Interviewer: What is the target?

Designer: A FlgN family protein from Methylocaldum, possibly a single domain of it. All the structures and outcomes here are computed, and none has been confirmed by experiment.

Interviewer: I have the sequences, the binder being a 63-residue minibinder.

Target: MIALTQELHELFRRTLDGLGEMSRLLEEEARCLAARDAAALEAVASKKQTLASVLNEVAVRQDGVVRVAAPVAAGRMTALLDRLDSEHPLAETLRSDWLEIVRLGAECRKRNELNGAYLGLLQRHVDSSLNFFHGVASPDATYGPDGATHRGEISRRSFSV

Starting binder: DDDDDDDVDEFLKLLLFQLKVNRKLVQAVLDKIVDGDNSGKKAEDYIKEYQKVKAAAKKKKKQ

Predicted starting complex, target first:
Amino acid sequence: MIALTQELHELFRRTLDGLGEMSRLLEEEARCLAARDAAALEAVASKKQTLASVLNEVAVRQDGVVRVAAPVAAGRMTALLDRLDSEHPLAETLRSDWLEIVRLGAECRKRNELNGAYLGLLQRHVDSSLNFFHGVASPDATYGPDGATHRGEISRRSFSV
Amino acid sequence: DDDDDDDVDEFLKLLLFQLKVNRKLVQAVLDKIVDGDNSGKKAEDYIKEYQKVKAAAKKKKKQ
Repeated sequence: MIALTQELHELFRRTLDGLGEMSRLLEEEARCLAARDAAALEAVASKKQTLASVLNEVAVRQDGVVRVAAPVAAGRMTALLDRLDSEHPLAETLRSDWLEIVRLGAECRKRNELNGAYLGLLQRHVDSSLNFFHGVASPDATYGPDGATHRGEISRRSFSV
Repeated sequence: DDDDDDDVDEFLKLLLFQLKVNRKLVQAVLDKIVDGDNSGKKAEDYIKEYQKVKAAAKKKKKQ
């Protein structure tokens, strides 16, 4: 049990670090989508894939630990954590870290879903119009002082509902 | 029409497809972390799919 809890603690810390970085990348992606910056979007996607692969490897190892430690409780993390002795040095830390993992992971899911919805809108507009991406870009501001794409046509195209 | 510039149009379509697959792989990993492994499509399948799409796009750019 002690070796499993030490390994789980290390896996939880790696997961929290990775979720924090994923949250930052998803926020950056939202900014790049708003700016319609194709090169920046491709760069962020590459970073997201690398990070997602690392997080997947951690999750696979975590699942293996849970299956060994709680085979009859359907291998659920909460069942494992509820069975830890309250006097175990890592028991409170593991329970607290797990709650934070769930909270931060759910936040990342919400951000990823929002970015996905925006991608869906852009896809439909690209299929029917060529006005959404400009390869030249916005400099370092979200809409830029140059305002290069500001003249989307008002009455002919609808971006709304 | 949507054919005004075939090279630009094709580039944007490829980019958006890559981004959609990339979003699905991220979603699958986040679902695994929060909800545990399920019978749904696995993160590994989306990772492989993204790598294929990215490699195909890179090969086209070199043409």

Where is the site?

Designer: Across the target's helices, on a mix of nonpolar and polar side chains. The binder's first helix lies along it, and the second touches the target around Glu42 to Asn56. Each design is compared with its parent, the best so far.

Interviewer: What does Asp5Ile do?

Designer: It ties with the parent in silico. Neither side chain, at the start of the binder's first helix, makes steady target contact, so the added nonpolar surface has no evident partner.

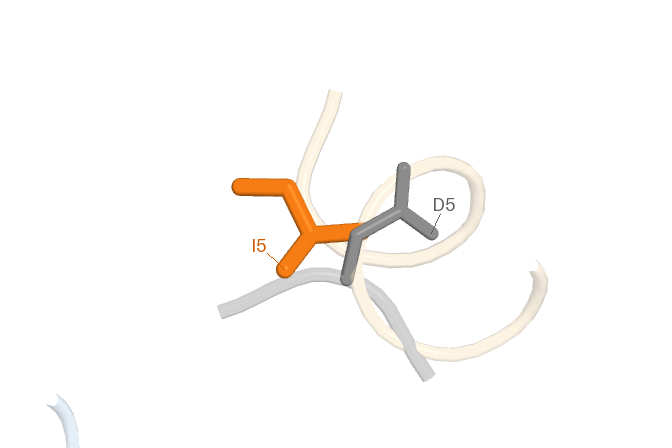
Asp5Ile, with no target residue near enough to draw; close-ups show the old side chain in gray, the new in orange and target residues in blue. In every panel, a dashed line is a polar contact in that particular model; the text goes by what most predictions agree on, which may be fewer bonds.

Interviewer: And Leu16Phe, further along that helix?

Designer: It matches the parent in silico. Leucine rests against the target's Leu122, Gln123 and Val126, and the ring also reaches Leu119. The patch seems to accept extra bulk without rewarding it.

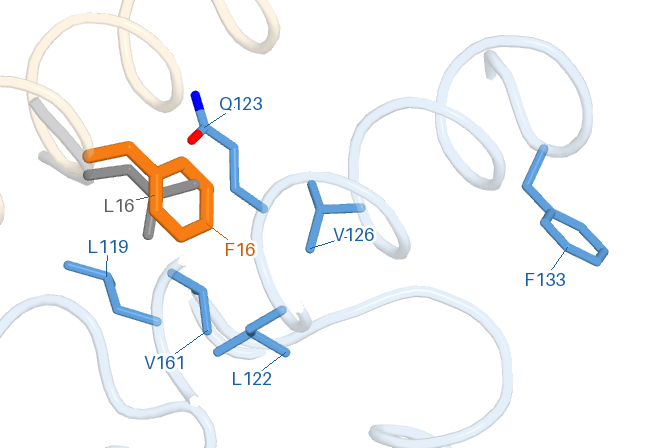
Leu16Phe with target Leu119, Leu122, Gln123 and Val126.

Interviewer: What about Gln27Ser with Lys32Met?

Designer: The pair comes out level in silico. On the first helix, serine loses glutamine's hydrogen bond to target Asn112. Methionine gives up lysine's bond to target Asn56 but extends its packing from Ala59 to Val60 and Asp63. Gains and losses may cancel.

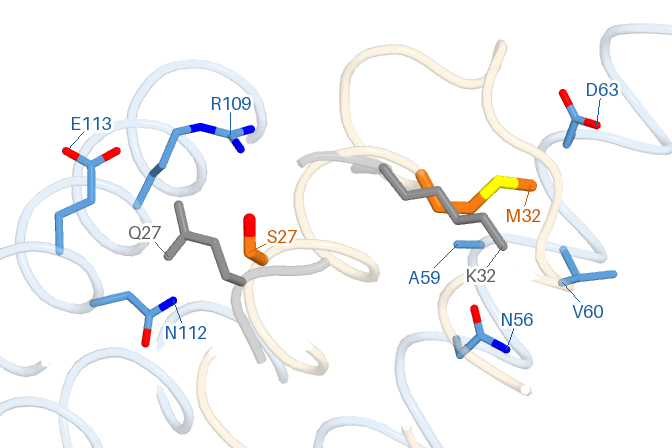
Gln27Ser and Lys32Met with target Asn56, Ala59, Val60, Asp63 and Asn112.

Interviewer: How does Arg23Asn fare?

Designer: In silico, about the same as the parent. This mid-helix position keeps its backbone hydrogen bond to target Asn112, while packing against Asn112 and Gly116 gives way to further hydrogen bonding with Asn112. Arginine's length and charge appear dispensable.

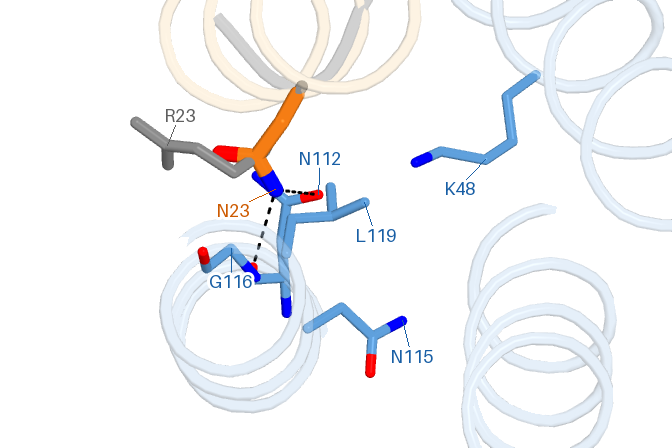
Arg23Asn with target Asn112 and Gly116.

Interviewer: And Asp4Leu with Leu19Tyr?

Designer: That design underperforms in silico. Position 4 has no steady contact either way. Binder Leu19 lies against target Leu41 and Leu119; tyrosine hydrogen-bonds to the backbone of Gly116 but leaves Leu41, and binder Leu15 loses target Ala38 and Glu42. The larger, polar ring may disturb the fit, though neither edit is isolated.

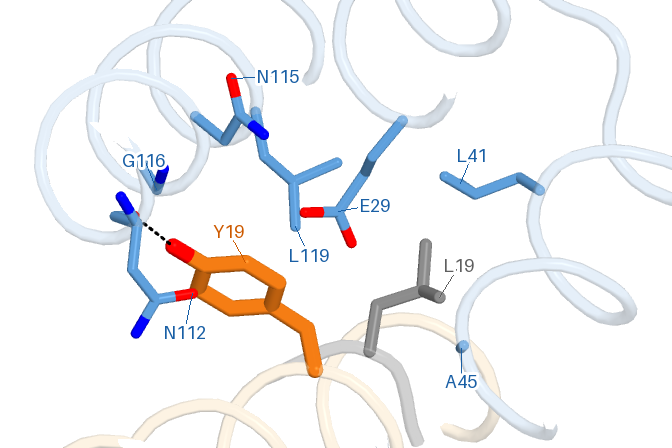
Leu19Tyr with target Leu41, Gly116 and Leu119.

Interviewer: What happens with Asp5Glu?

Designer: It draws with the parent in silico. The longer acid only grazes target Phe133 and His134, so this position still looks peripheral.

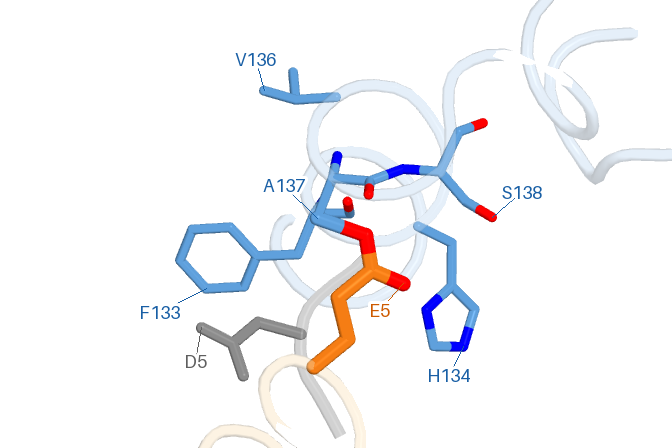
Asp5Glu with target Phe133 and His134.

Interviewer: Val29Gly together with Glu44Arg?

Designer: It underperforms by a wide margin in silico. In the parent, Val29 sits against target Ala52, Leu55 and Asn56, and Glu44, on the second helix, hydrogen-bonds to Asn56. The edited binder cannot be placed with confidence, so I can't describe new contacts. Glycine removes a side chain and tends to loosen helices, while arginine reverses a charge; either could be responsible.

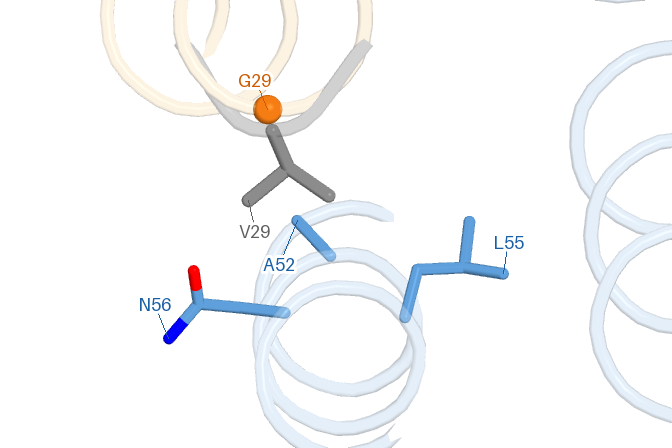
Val29Gly with target Ala52, Leu55 and Asn56.

Interviewer: What about Leu16Ile?

Designer: The two are on a par in silico. Isoleucine keeps leucine's contacts with target Leu122, Gln123 and Val126. Taken with phenylalanine, that suggests the patch tolerates several nonpolar shapes.

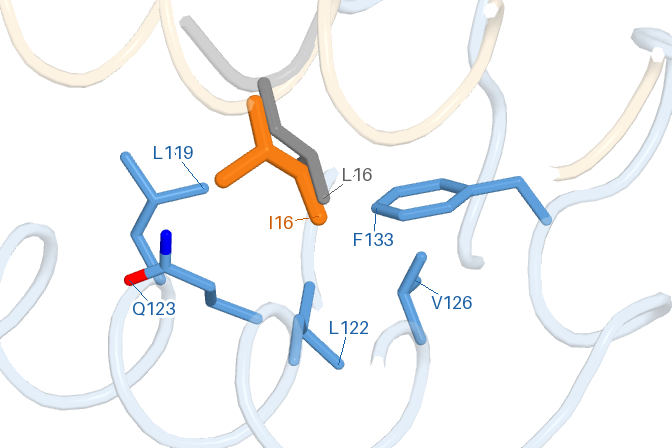
Leu16Ile with target Leu122, Gln123 and Val126.

Interviewer: And Leu12Met, a turn earlier?

Designer: No real change in silico. Leucine only brushes target Val126 and methionine has no steady contact, so there is probably little to lose.

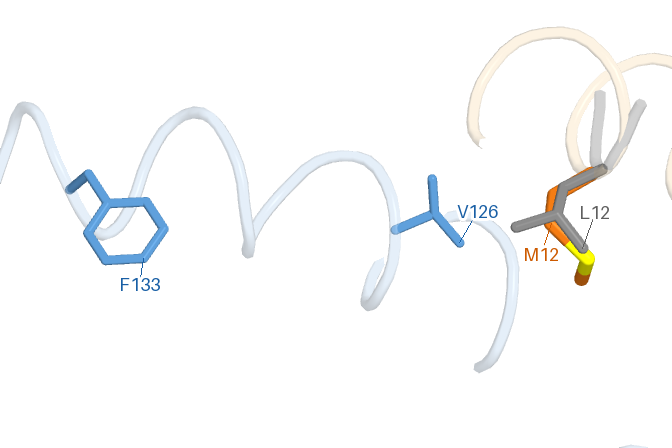
Leu12Met with target Val126 and Phe133.

Interviewer: How does Asn22Asp do?

Designer: It underperforms the parent in silico. Midway along the first helix, asparagine rests on target Ala45 and hydrogen-bonds to its backbone and to Lys48. Aspartate hardly reaches Ala45, Lys48 or Gln49. It cannot donate a hydrogen bond as the amide does, and a charge may be costly to shield from water here, even near a lysine.

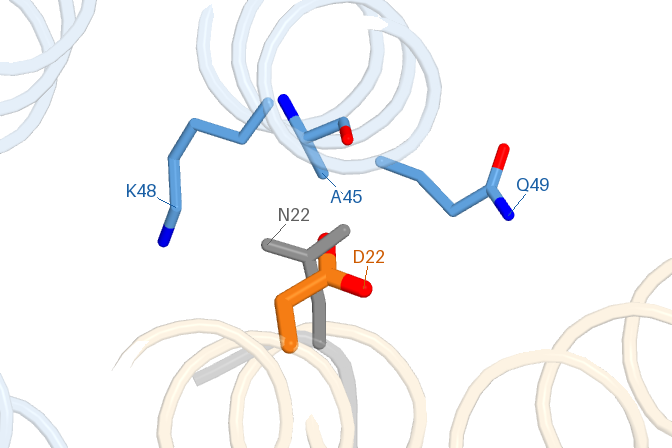
Asn22Asp with target Ala45, Lys48 and Gln49.

Interviewer: Arg23Ser with Val34Leu?

Designer: Together they match the parent in silico. Serine hydrogen-bonds to target Asn112 but loses arginine's packing. At the far end of the first helix, leucine keeps target Gly105 and trades Arg109 for the nonpolar Ile101 and Val102. The edits could be neutral or offset each other.

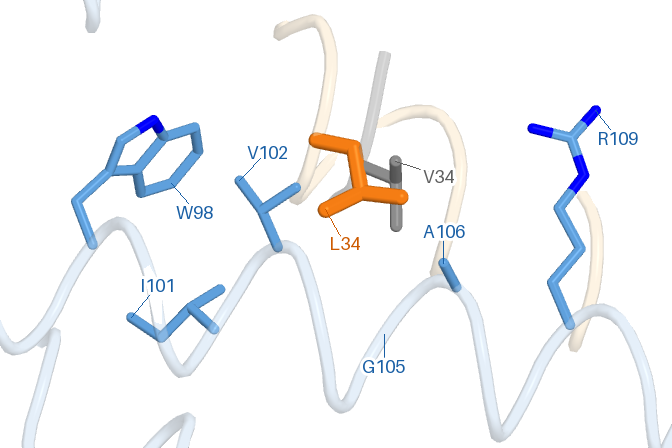
Val34Leu with target Ile101, Val102, Gly105 and Arg109.

Interviewer: And Val26Asp with Glu44Gln?

Designer: In silico, this design underperforms heavily. Binder Val26 nestles among target Met22, Lys48 and Asn112. Aspartate keeps Met22 and forms a salt bridge with Lys48, but loses the Asn112 contact, while glutamine at 44 loses the hydrogen bond to target Asn56. Burying a charge beside methionine may cost more than the bridge repays, though the edit at 44 could also contribute.

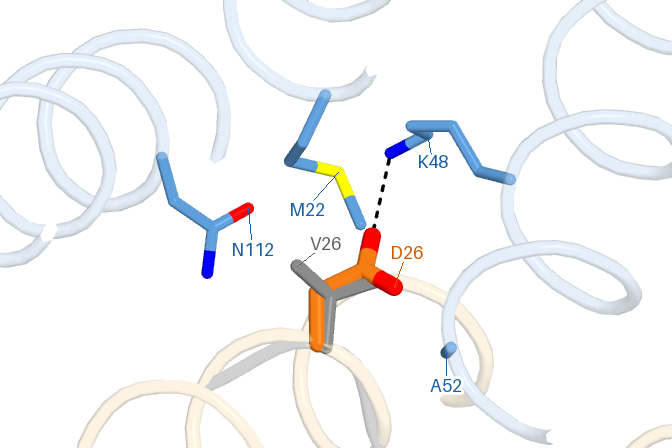
Val26Asp with target Met22, Lys48 and Asn112.

Interviewer: What about Asn22Val with Val34Leu?

Designer: It outperforms in silico and becomes the parent, carrying both edits forward. Valine replaces asparagine's hydrogen bonds with packing against target Lys48 and Gln49, and leucine again reaches Ile101 and Val102. Considering aspartate too, position 22 may suit an uncharged side chain that can lie against its neighbours. Neither edit appears alone, so the credit belongs to the pair.

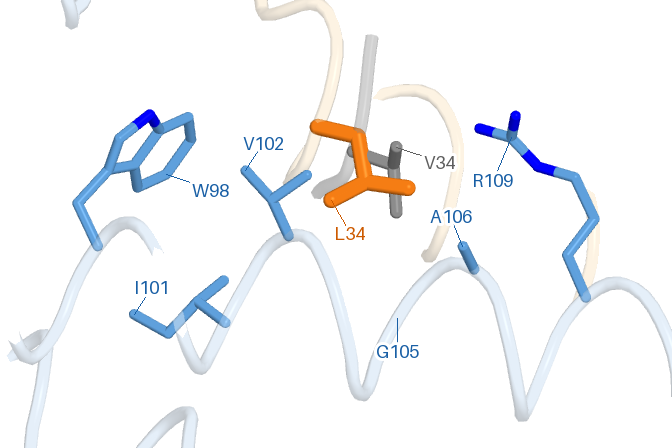
Val34Leu with target Ile101, Val102, Gly105 and Arg109.

Interviewer: And Phe11Leu on that parent?

Designer: This edit outperforms it in silico, giving a new parent. Early in the first helix, the ring only skims target Ala38 and Glu42, and leucine has no steady contact, so direct contacts don't explain the gain. Binder Gln18 now hydrogen-bonds to target Glu42 and binder Val22 meets Ala45; perhaps the smaller side chain lets the helix settle differently.

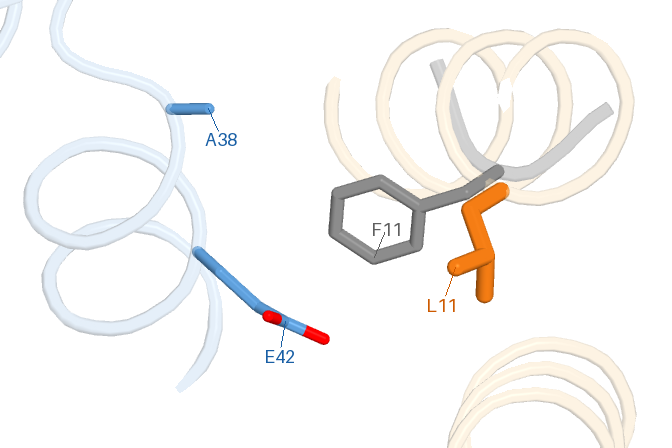
Phe11Leu with target Ala38 and Glu42.

Interviewer: Gly40Lys with Lys61Arg, both on the second helix?

Designer: The combination underperforms in silico. Position 40 has no steady target contact before or after, and arginine keeps lysine's salt bridge to target Glu42. Those contacts leave the drop unexplained. Losing glycine could alter the binder's own shape, but that is a guess.

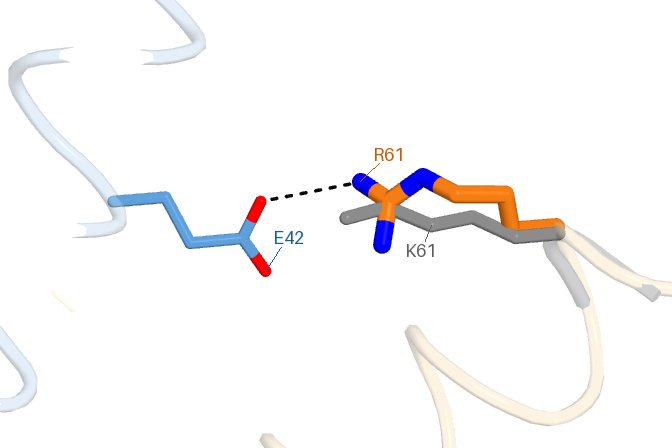
Lys61Arg with target Glu42.

Interviewer: And Asp9Glu with Ala57Met?

Designer: It ties in silico, so the parent stays. On the first helix, glutamate keeps target Leu130 and adds a hydrogen bond to His134. On the second, methionine lies against target Glu42, which alanine scarcely reaches. Binder Gln18 loses its bond to Glu42 and Val22 loses Ala45, possibly offsetting those gains.

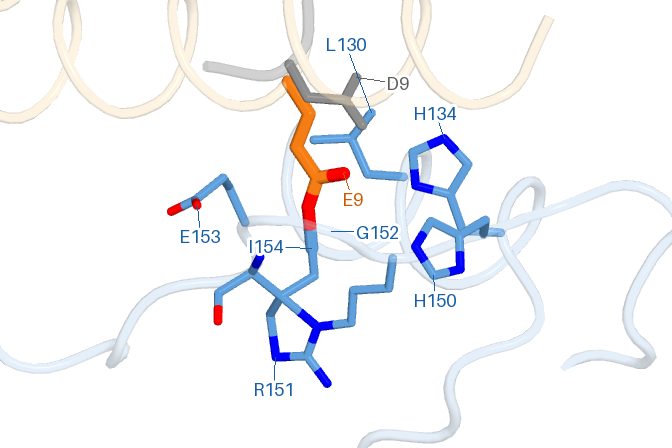
Asp9Glu with target Leu130 and His134.

Interviewer: Which design is best overall?

Designer: The one carrying Phe11Leu, Asn22Val and Val34Leu. It far outperforms the start in silico, with a confidently predicted interface.

Final binder: DDDDDDDVDELLKLLLFQLKVVRKLVQAVLDKILDGDNSGKKAEDYIKEYQKVKAAAKKKKKQ

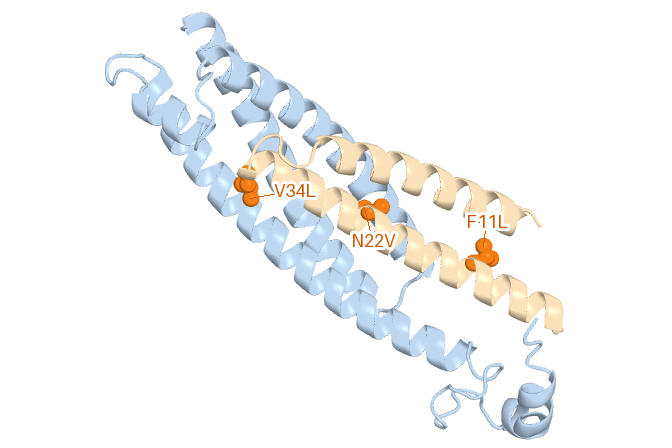
The final complex, with the target in pale blue, the binder in pale orange and side chains that differ from the start as orange spheres.

Interviewer: What does this target want from a binder?

Designer: The predictions favor a nonpolar stripe along the binder's first helix. Leu15 and Leu19 meet target Leu41, Val26 meets Met22, Val29 and Ile33 meet Leu55, and Leu30 meets Cys108. They also favor valine at 22 combined with leucine at 34, and leucine over phenylalanine at 11. Position 16 accepts various nonpolar side chains, and 23 accepts smaller polar ones.

Polar contacts flank the stripe in the model: binder Asp31 and Asp35 with target Arg109, Gln18 and Lys61 with Glu42, and Glu44 with Asn56.

The predictions argue against aspartate at 22. Less certainly, since these edits come in pairs, they argue against aspartate at 26, glycine at 29, tyrosine at 19, replacing Glu44, and combining Gly40Lys with Lys61Arg. An added hydrogen bond or salt bridge does not by itself mean stronger predicted binding.